Side chains at the interface of a minibinder and a TetR regulator

The starting design was a helical minibinder of 64 residues, set against a TetR transcriptional regulator from Burkholderiales.

Starting binder: SMRAAWDLFDRLPDATDELFARFYRENYPDMADRYEGMSREEADQIFYEIFLRFLEWMRENGLQ

Target: MARPRTFDEDVVIARAAEVFGRIGYNACSVDDLVEATALHRGSLYKAFGSKRGLFERVLDQALVGEWYRDPAVLDLLITALRELAPTDLPIAARCRDALQAYGEHAAELLGARLLDHLPTHDSNKE

Here is the predicted structure of the unmutated complex.
Amino acid sequence: MARPRTFDEDVVIARAAEVFGRIGYNACSVDDLVEATALHRGSLYKAFGSKRGLFERVLDQALVGEWYRDPAVLDLLITALRELAPTDLPIAARCRDALQAYGEHAAELLGARLLDHLPTHDSNKE
Amino acid sequence: SMRAAWDLFDRLPDATDELFARFYRENYPDMADRYEGMSREEADQIFYEIFLRFLEWMRENGLQ
């Protein structure tokens, strides 16, 4: 498949990642994804299968290299753990594999990221 | 209404959403190619009609 779609899929996945990370999986509507990716609903379903299928692709692309250094990837992983992993064994396995590869301080990594979301008045003024 | 259908569509459980994705692929395999050149409104109307067909298919097969 040498069509521009393969290139466009990487951009689509990156835009979906930003939305999922910002507002969460369950709160993210297909309308939100349509707006962020500029694809029609039918094109999203053909390329990725479902909202879950798209999120799976998002997670796959995010959990590479030194993923733990990227706050956006940490947000995606936290989303996956909270909203999908309790009932979705394939997603849980991916999360587990990434966290095991990181090592024994994975809980502190995620906890620190969660706390970084706390707003401070002084931080926002500057 | 189309708005009500989108609200329902956006709240589908993942299992139902994946069932819809399979229904869409099996019954409309070439539809995504036809979206090229359509307005957003035309594409949304066609997808809405497909979703309504899926809901009827689920009802006919005792799925809810």

Nothing here was measured; every structure and every effect on binding is a prediction.

The binder's first helix lay across target residues S29, V30, D31 and R41. Its second helix gathered D17, F20, A21 and Y24 around the target's Y45, while D14 reached the target's Y25. The third and fourth helices met the target from H40 to G42, where binder D44 formed a salt bridge with R41. Each variant below was made from, and compared with, the best design so far, called the parent.

1. Where D17L was made, the binder's predicted affinity slipped. In helix 2, the aspartate had hydrogen-bonded to target Y45 and the backbone of target K51. Leucine's side chain can make neither bond, which probably explains the loss, although the variant could not be placed reliably on the target.

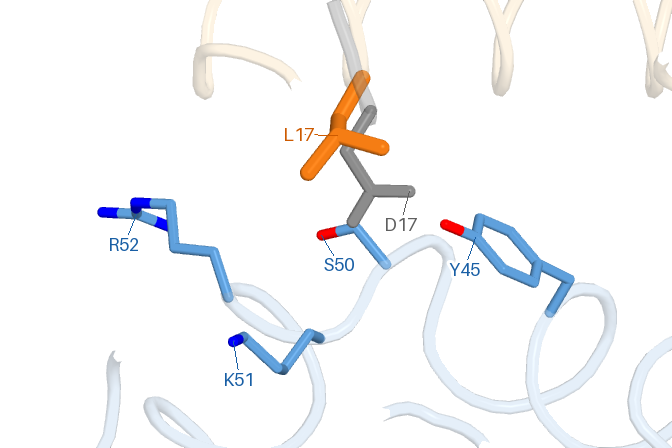
D17L, with the old side chain in gray, the new one in orange and target residues Y45, S50, K51 and R52 in blue. Only one of the repeated predictions is pictured each time, with dashes for its possible hydrogen bonds; the description keeps to bonds found in a majority of the models.

2. The W6F mutation registered a rise in predicted affinity. Both rings rested against target R41 from helix 1, and binder F47 lost its contact with target Y45. The smaller ring may have fitted the arginine better, but the contacts offered no clear reason. This variant became the parent.

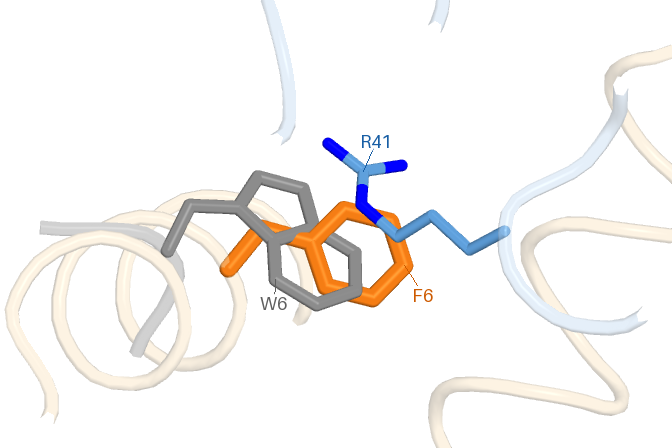
W6F beside target R41.

3. Against the parent, the F9Y variant lost heavily on predicted affinity. The helix 1 phenylalanine had nestled among target V30, R41 and Y45. Tyrosine adds only a hydroxyl, which may have lacked room or a polar partner there. No dependable model of the complex emerged to confirm this.

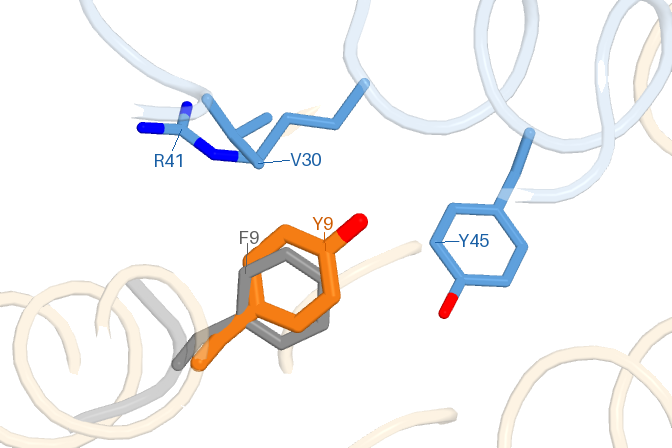
F9Y with target V30, R41 and Y45.

4. Where D14G and F20H were made together in helix 2, predicted affinity fell sharply. D14 had hydrogen-bonded to target Y25, and F20 had leaned on target Y45. Glycine removes a side chain and tends to loosen helices, while histidine is more polar than phenylalanine. Either could have hurt, and the variant's placement was uncertain.

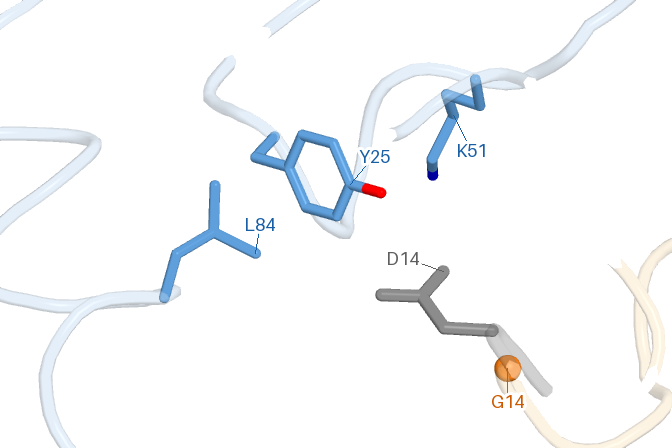
D14G near target Y25, K51 and L84, with the variant laid onto the parent's pose.

5. For D10N, the affinity prediction pointed up. The helix 1 aspartate had only grazed target S29, V30 and D31. Asparagine settled against S29 and D31 and hydrogen-bonded to both the backbone and side chain of D31, while binder F47 regained target Y45. A neutral amide plausibly removed charge repulsion and supplied a hydrogen-bond donor. The mutation was carried forward.

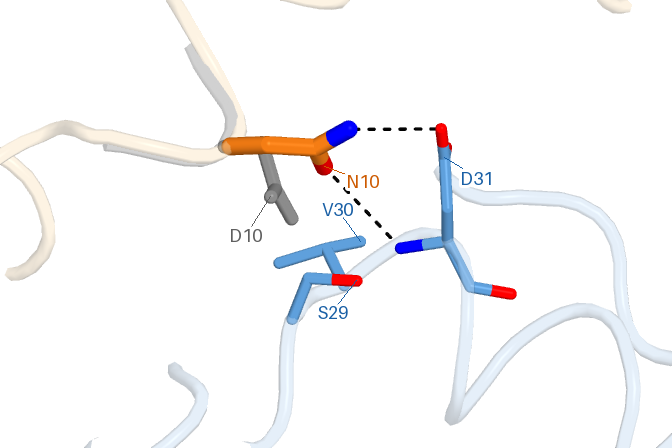
D10N with target S29, V30 and D31.

6. Compared with the parent, D17F lost by a wide margin on modelled affinity. As with leucine, no trustworthy bound arrangement was found. Two different hydrophobic replacements had now fared poorly, suggesting that the aspartate's hydrogen bonds to target Y45 and K51 mattered more than added nonpolar surface.

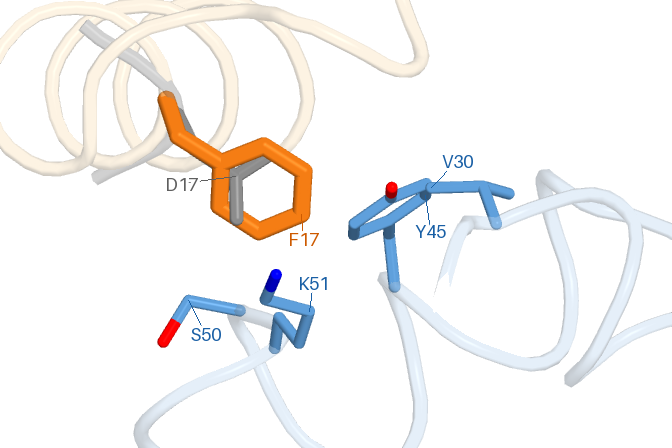
D17F among target V30, Y45, S50 and K51.

7. With E36A, predicted affinity was preserved. This loop glutamate had only brushed target T6, and alanine made no lasting contact, as might be expected at the fringe of an interface. Binder Y24 lost its contact with target K46 at no evident cost. The parent was kept.

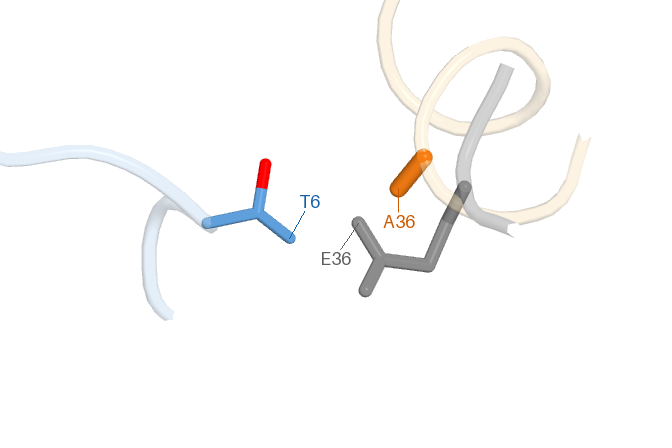
E36A and target T6.

8. The A21G mutation registered a large rise in predicted affinity. Alanine in helix 2 had pressed on target Y45 and G49, which glycine scarcely touched. Nearby, binder D17 and E18 came to rest on target S50, though E18 gave up a hydrogen bond to it, and binder R25 bonded to the backbone of target K46. Removing one methyl group probably let the helix sit closer, outweighing glycine's usual cost to helix stability. This became the parent.

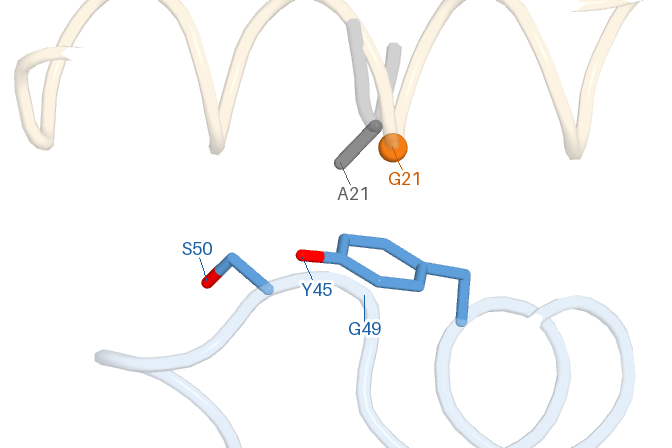
A21G facing target Y45, G49 and S50.

9. Against that parent, Y24M lost on predicted affinity. The helix 2 tyrosine had spanned target G42, Y45 and K46 and hydrogen-bonded to the G42 backbone. Methionine touched only Y45, and binder R25 lost its bonds to the backbone of target K46 and A47. The broad ring seemed to help seat this end of the helix.

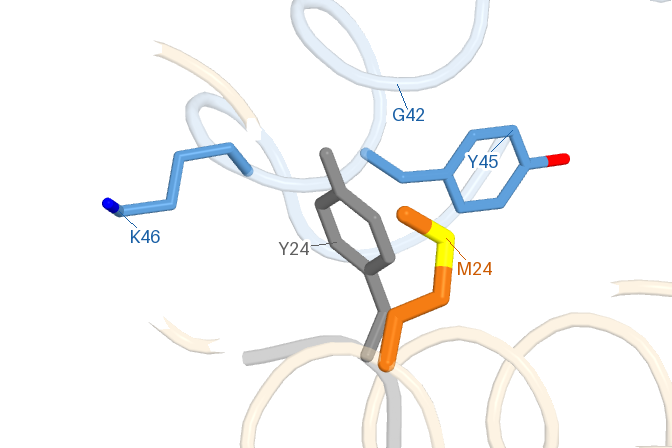
Y24M with target G42, Y45 and K46.

10. Where N10M was made, computed affinity dropped. Methionine still touched target D31 but gave up asparagine's hydrogen bonds to V30 and D31, a likely cause of the decline. Binder R3 also lost a salt bridge to D31 and binder F6 left target R41. A new bond from binder Y48 to R41 did not make up the difference.

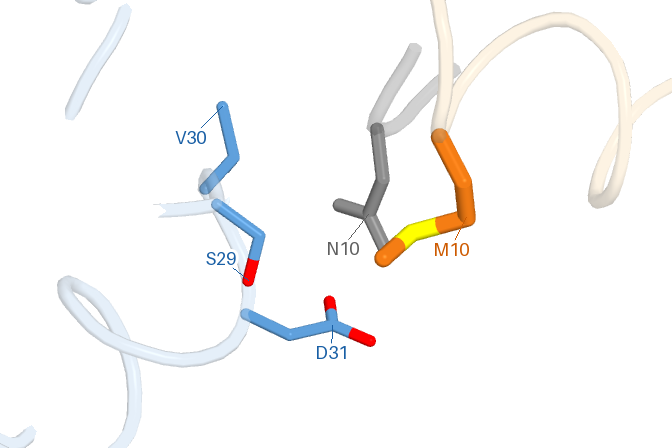
N10M beside target S29, V30 and D31.

11. For F9G, the affinity prediction pointed down. Glycine hardly reached target V30 and Y45, which the ring had covered, and the contacts of binder N10 and Y24 shifted too. Here, trimming a side chain probably left a hydrophobic patch underfilled, and it may also have made helix 1 less stable.

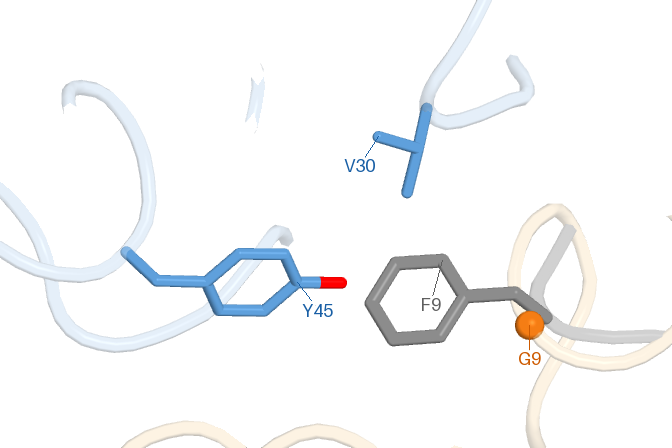
F9G with target V30 and Y45.

12. The R25Y variant tied with the parent on predicted affinity. The helix 2 arginine had hydrogen-bonded to the backbone of target K46 and A47, whereas tyrosine only skimmed K46. Those bonds apparently added little, perhaps because water could replace them. Arginine stayed.

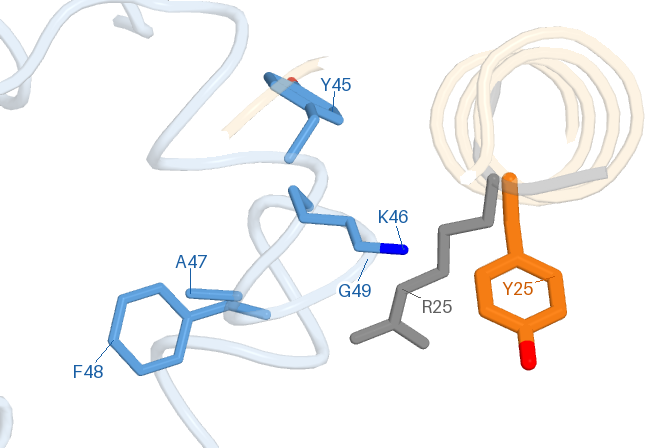
R25Y along target residues Y45 to G49.

13. Where N10V and D14M were combined, predicted affinity plunged. Valine lost asparagine's hydrogen bonds and had little contact with target D31, and binder R3 lost its salt bridge there. Methionine reached target R52 and L84 as well as Y25, but gave up the hydrogen bond to Y25. Wider packing apparently could not replace the polar contacts, though the two mutations' effects could not be separated.

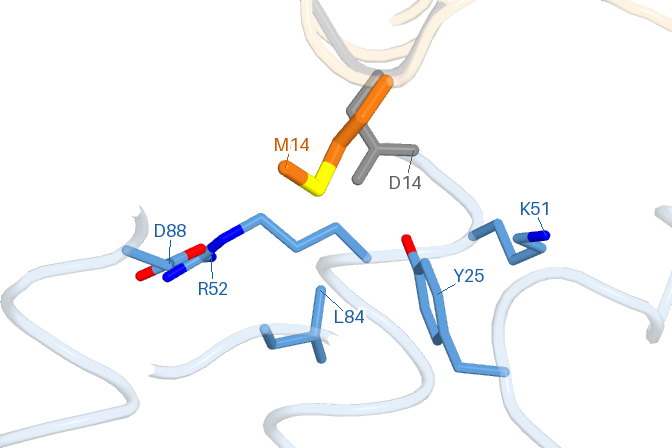
D14M among target Y25, K51, R52, L84 and D88.

14. The pair R25K and A43S registered as flat in predicted affinity. Lysine kept none of arginine's bonds to the target backbone, while serine in helix 4 stayed against target H40 and added a hydrogen bond to it. The effects may have cancelled, although the R25Y result suggested that both were small. Neither was kept.

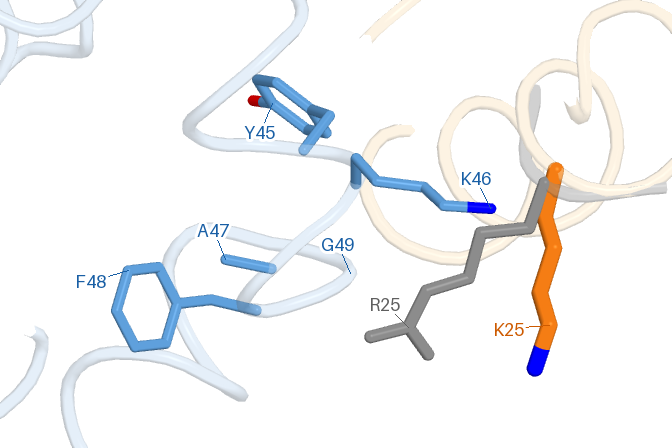
R25K along target residues Y45 to G49.

15. Against the parent, the variant with F9V and A43I won on predicted affinity. Valine held on to target V30 but let go of Y45, and isoleucine lay against target H40 as alanine had. Binder Y24 and Y35 each lost an interaction with target G42. Isoleucine may have covered H40 more fully, or valine may have fitted more easily, but the contacts did not settle it. Both mutations were carried forward.

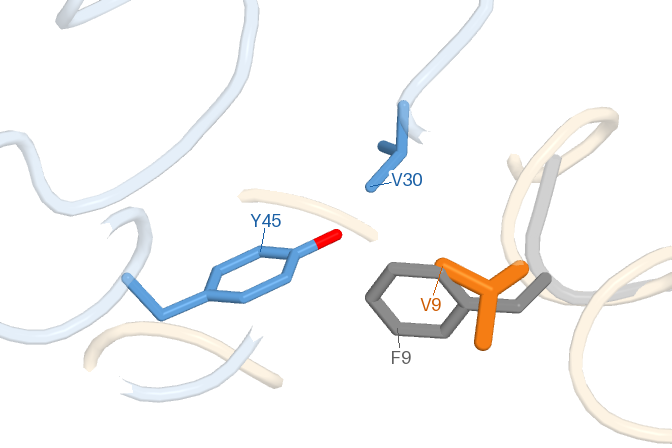
F9V with target V30 and Y45.

16. With E36T, expected affinity held steady. Neither glutamate nor threonine made a persistent contact with the target. Together with E36A, this suggested that the loop position had little influence on the interface, and the parent was unchanged.

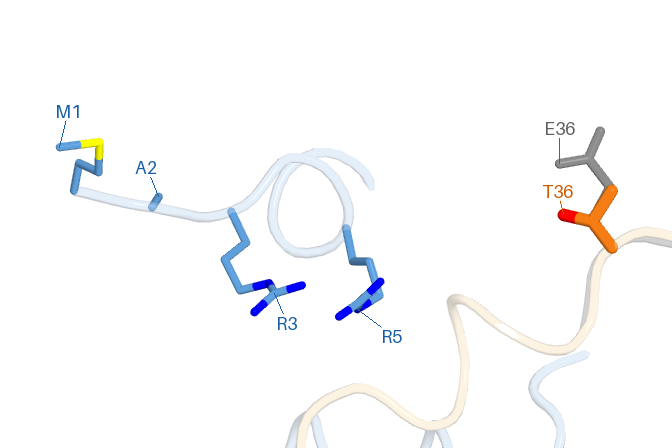
E36T with target M1, A2, R3 and R5.

17. For I43W, the affinity prediction went down. Tryptophan sat against target H40 just as isoleucine had, so the contacts alone did not explain the loss. The large, rigid ring may have been harder to accommodate, and it found no new partner.

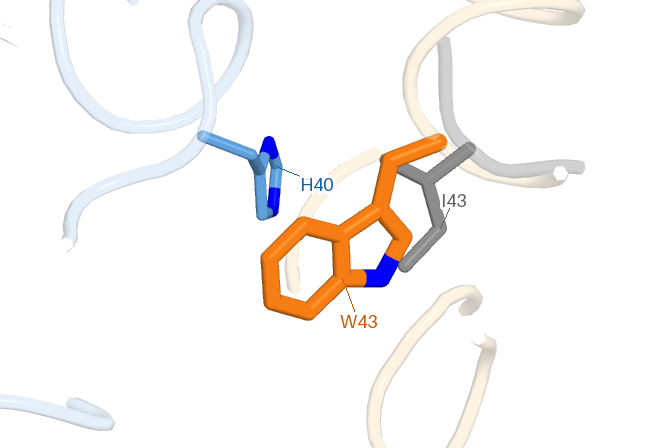
I43W beside target H40.

18. Compared with the parent, N10E lost badly on predicted affinity. Glutamate hydrogen-bonded to target S29 and the backbone of V30 and D31, but put a negative charge beside the D31 side chain, where asparagine had made a bond. Binder V9 also lost touch with V30. Repulsion, as suspected for the original aspartate, and extra length were the likely causes.

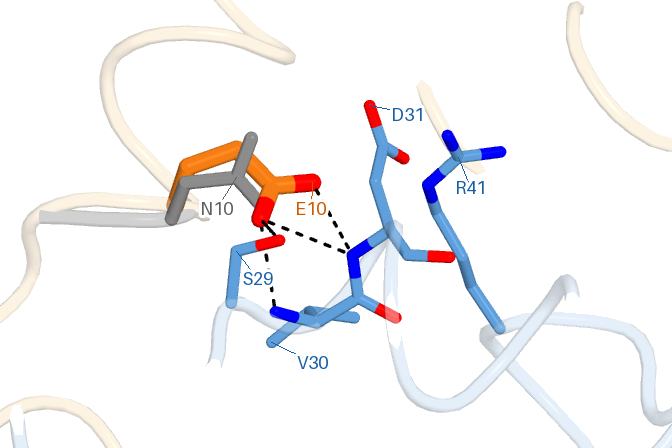
N10E with target S29, V30, D31 and R41.

19. Where N10Q and D33I were made together, modelled affinity fell steeply. Glutamine kept the hydrogen bonds to target V30 and D31 but no longer rested on S29. Binder position 33, in helix 3, had no regular target contact before or after. The longer amide may have fitted awkwardly, or isoleucine may have disturbed the binder itself, and this variant could not distinguish the two.

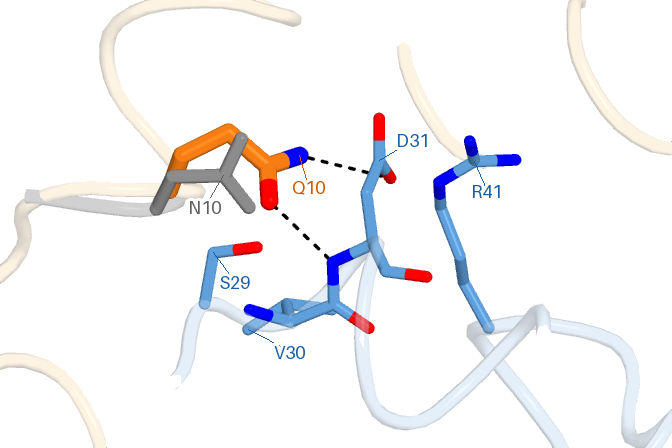
N10Q with target S29, V30, D31 and R41.

The best design overall was variant 15, which carried W6F, F9V, D10N, A21G and A43I. Its predicted affinity was far better than that of the start, and its interface was modelled with confidence.

Final binder: SMRAAFDLVNRLPDATDELFGRFYRENYPDMADRYEGMSREEIDQIFYEIFLRFLEWMRENGLQ

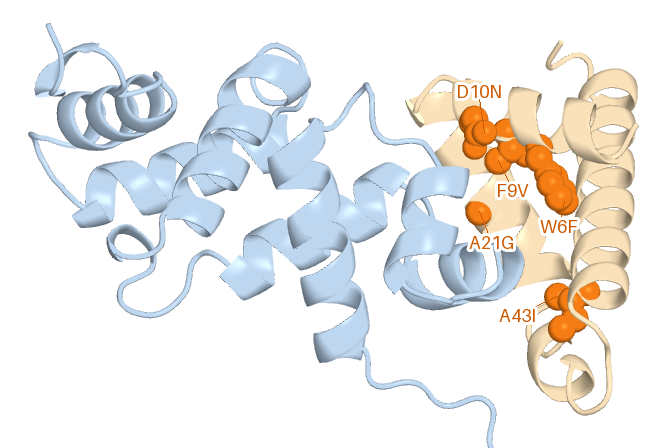
The final complex, with the target in pale blue, the binder in pale orange and the side chains that differ from the start as orange spheres.

Against this target, the predictions favored short polar side chains at two binder positions. Position 10 did best with asparagine, bonded to target D31 and the neighbouring backbone, and worse with an acid or methionine. Position 17 favored aspartate, bonded to target Y45 and the K51 backbone, over hydrophobic replacements. Further along helix 2, the preferred pairing was glycine at 21, leaving room near target Y45 and G49, with tyrosine at 24 spread across G42, Y45 and K46.

Elsewhere, the predictions favored hydrophobic side chains of moderate size: phenylalanine at 6 against target R41 and, tested only as a pair, valine at 9 against V30 with isoleucine at 43 against H40. They argued against tryptophan at 6 or 43, and against tyrosine or glycine at 9. Binder D14 and F20 looked worth keeping, though they were changed only in double mutants, while the contacts of D44 and F47 with target R41 went untested. Positions 25 and 36 tolerated the replacements tried, with no predicted gain.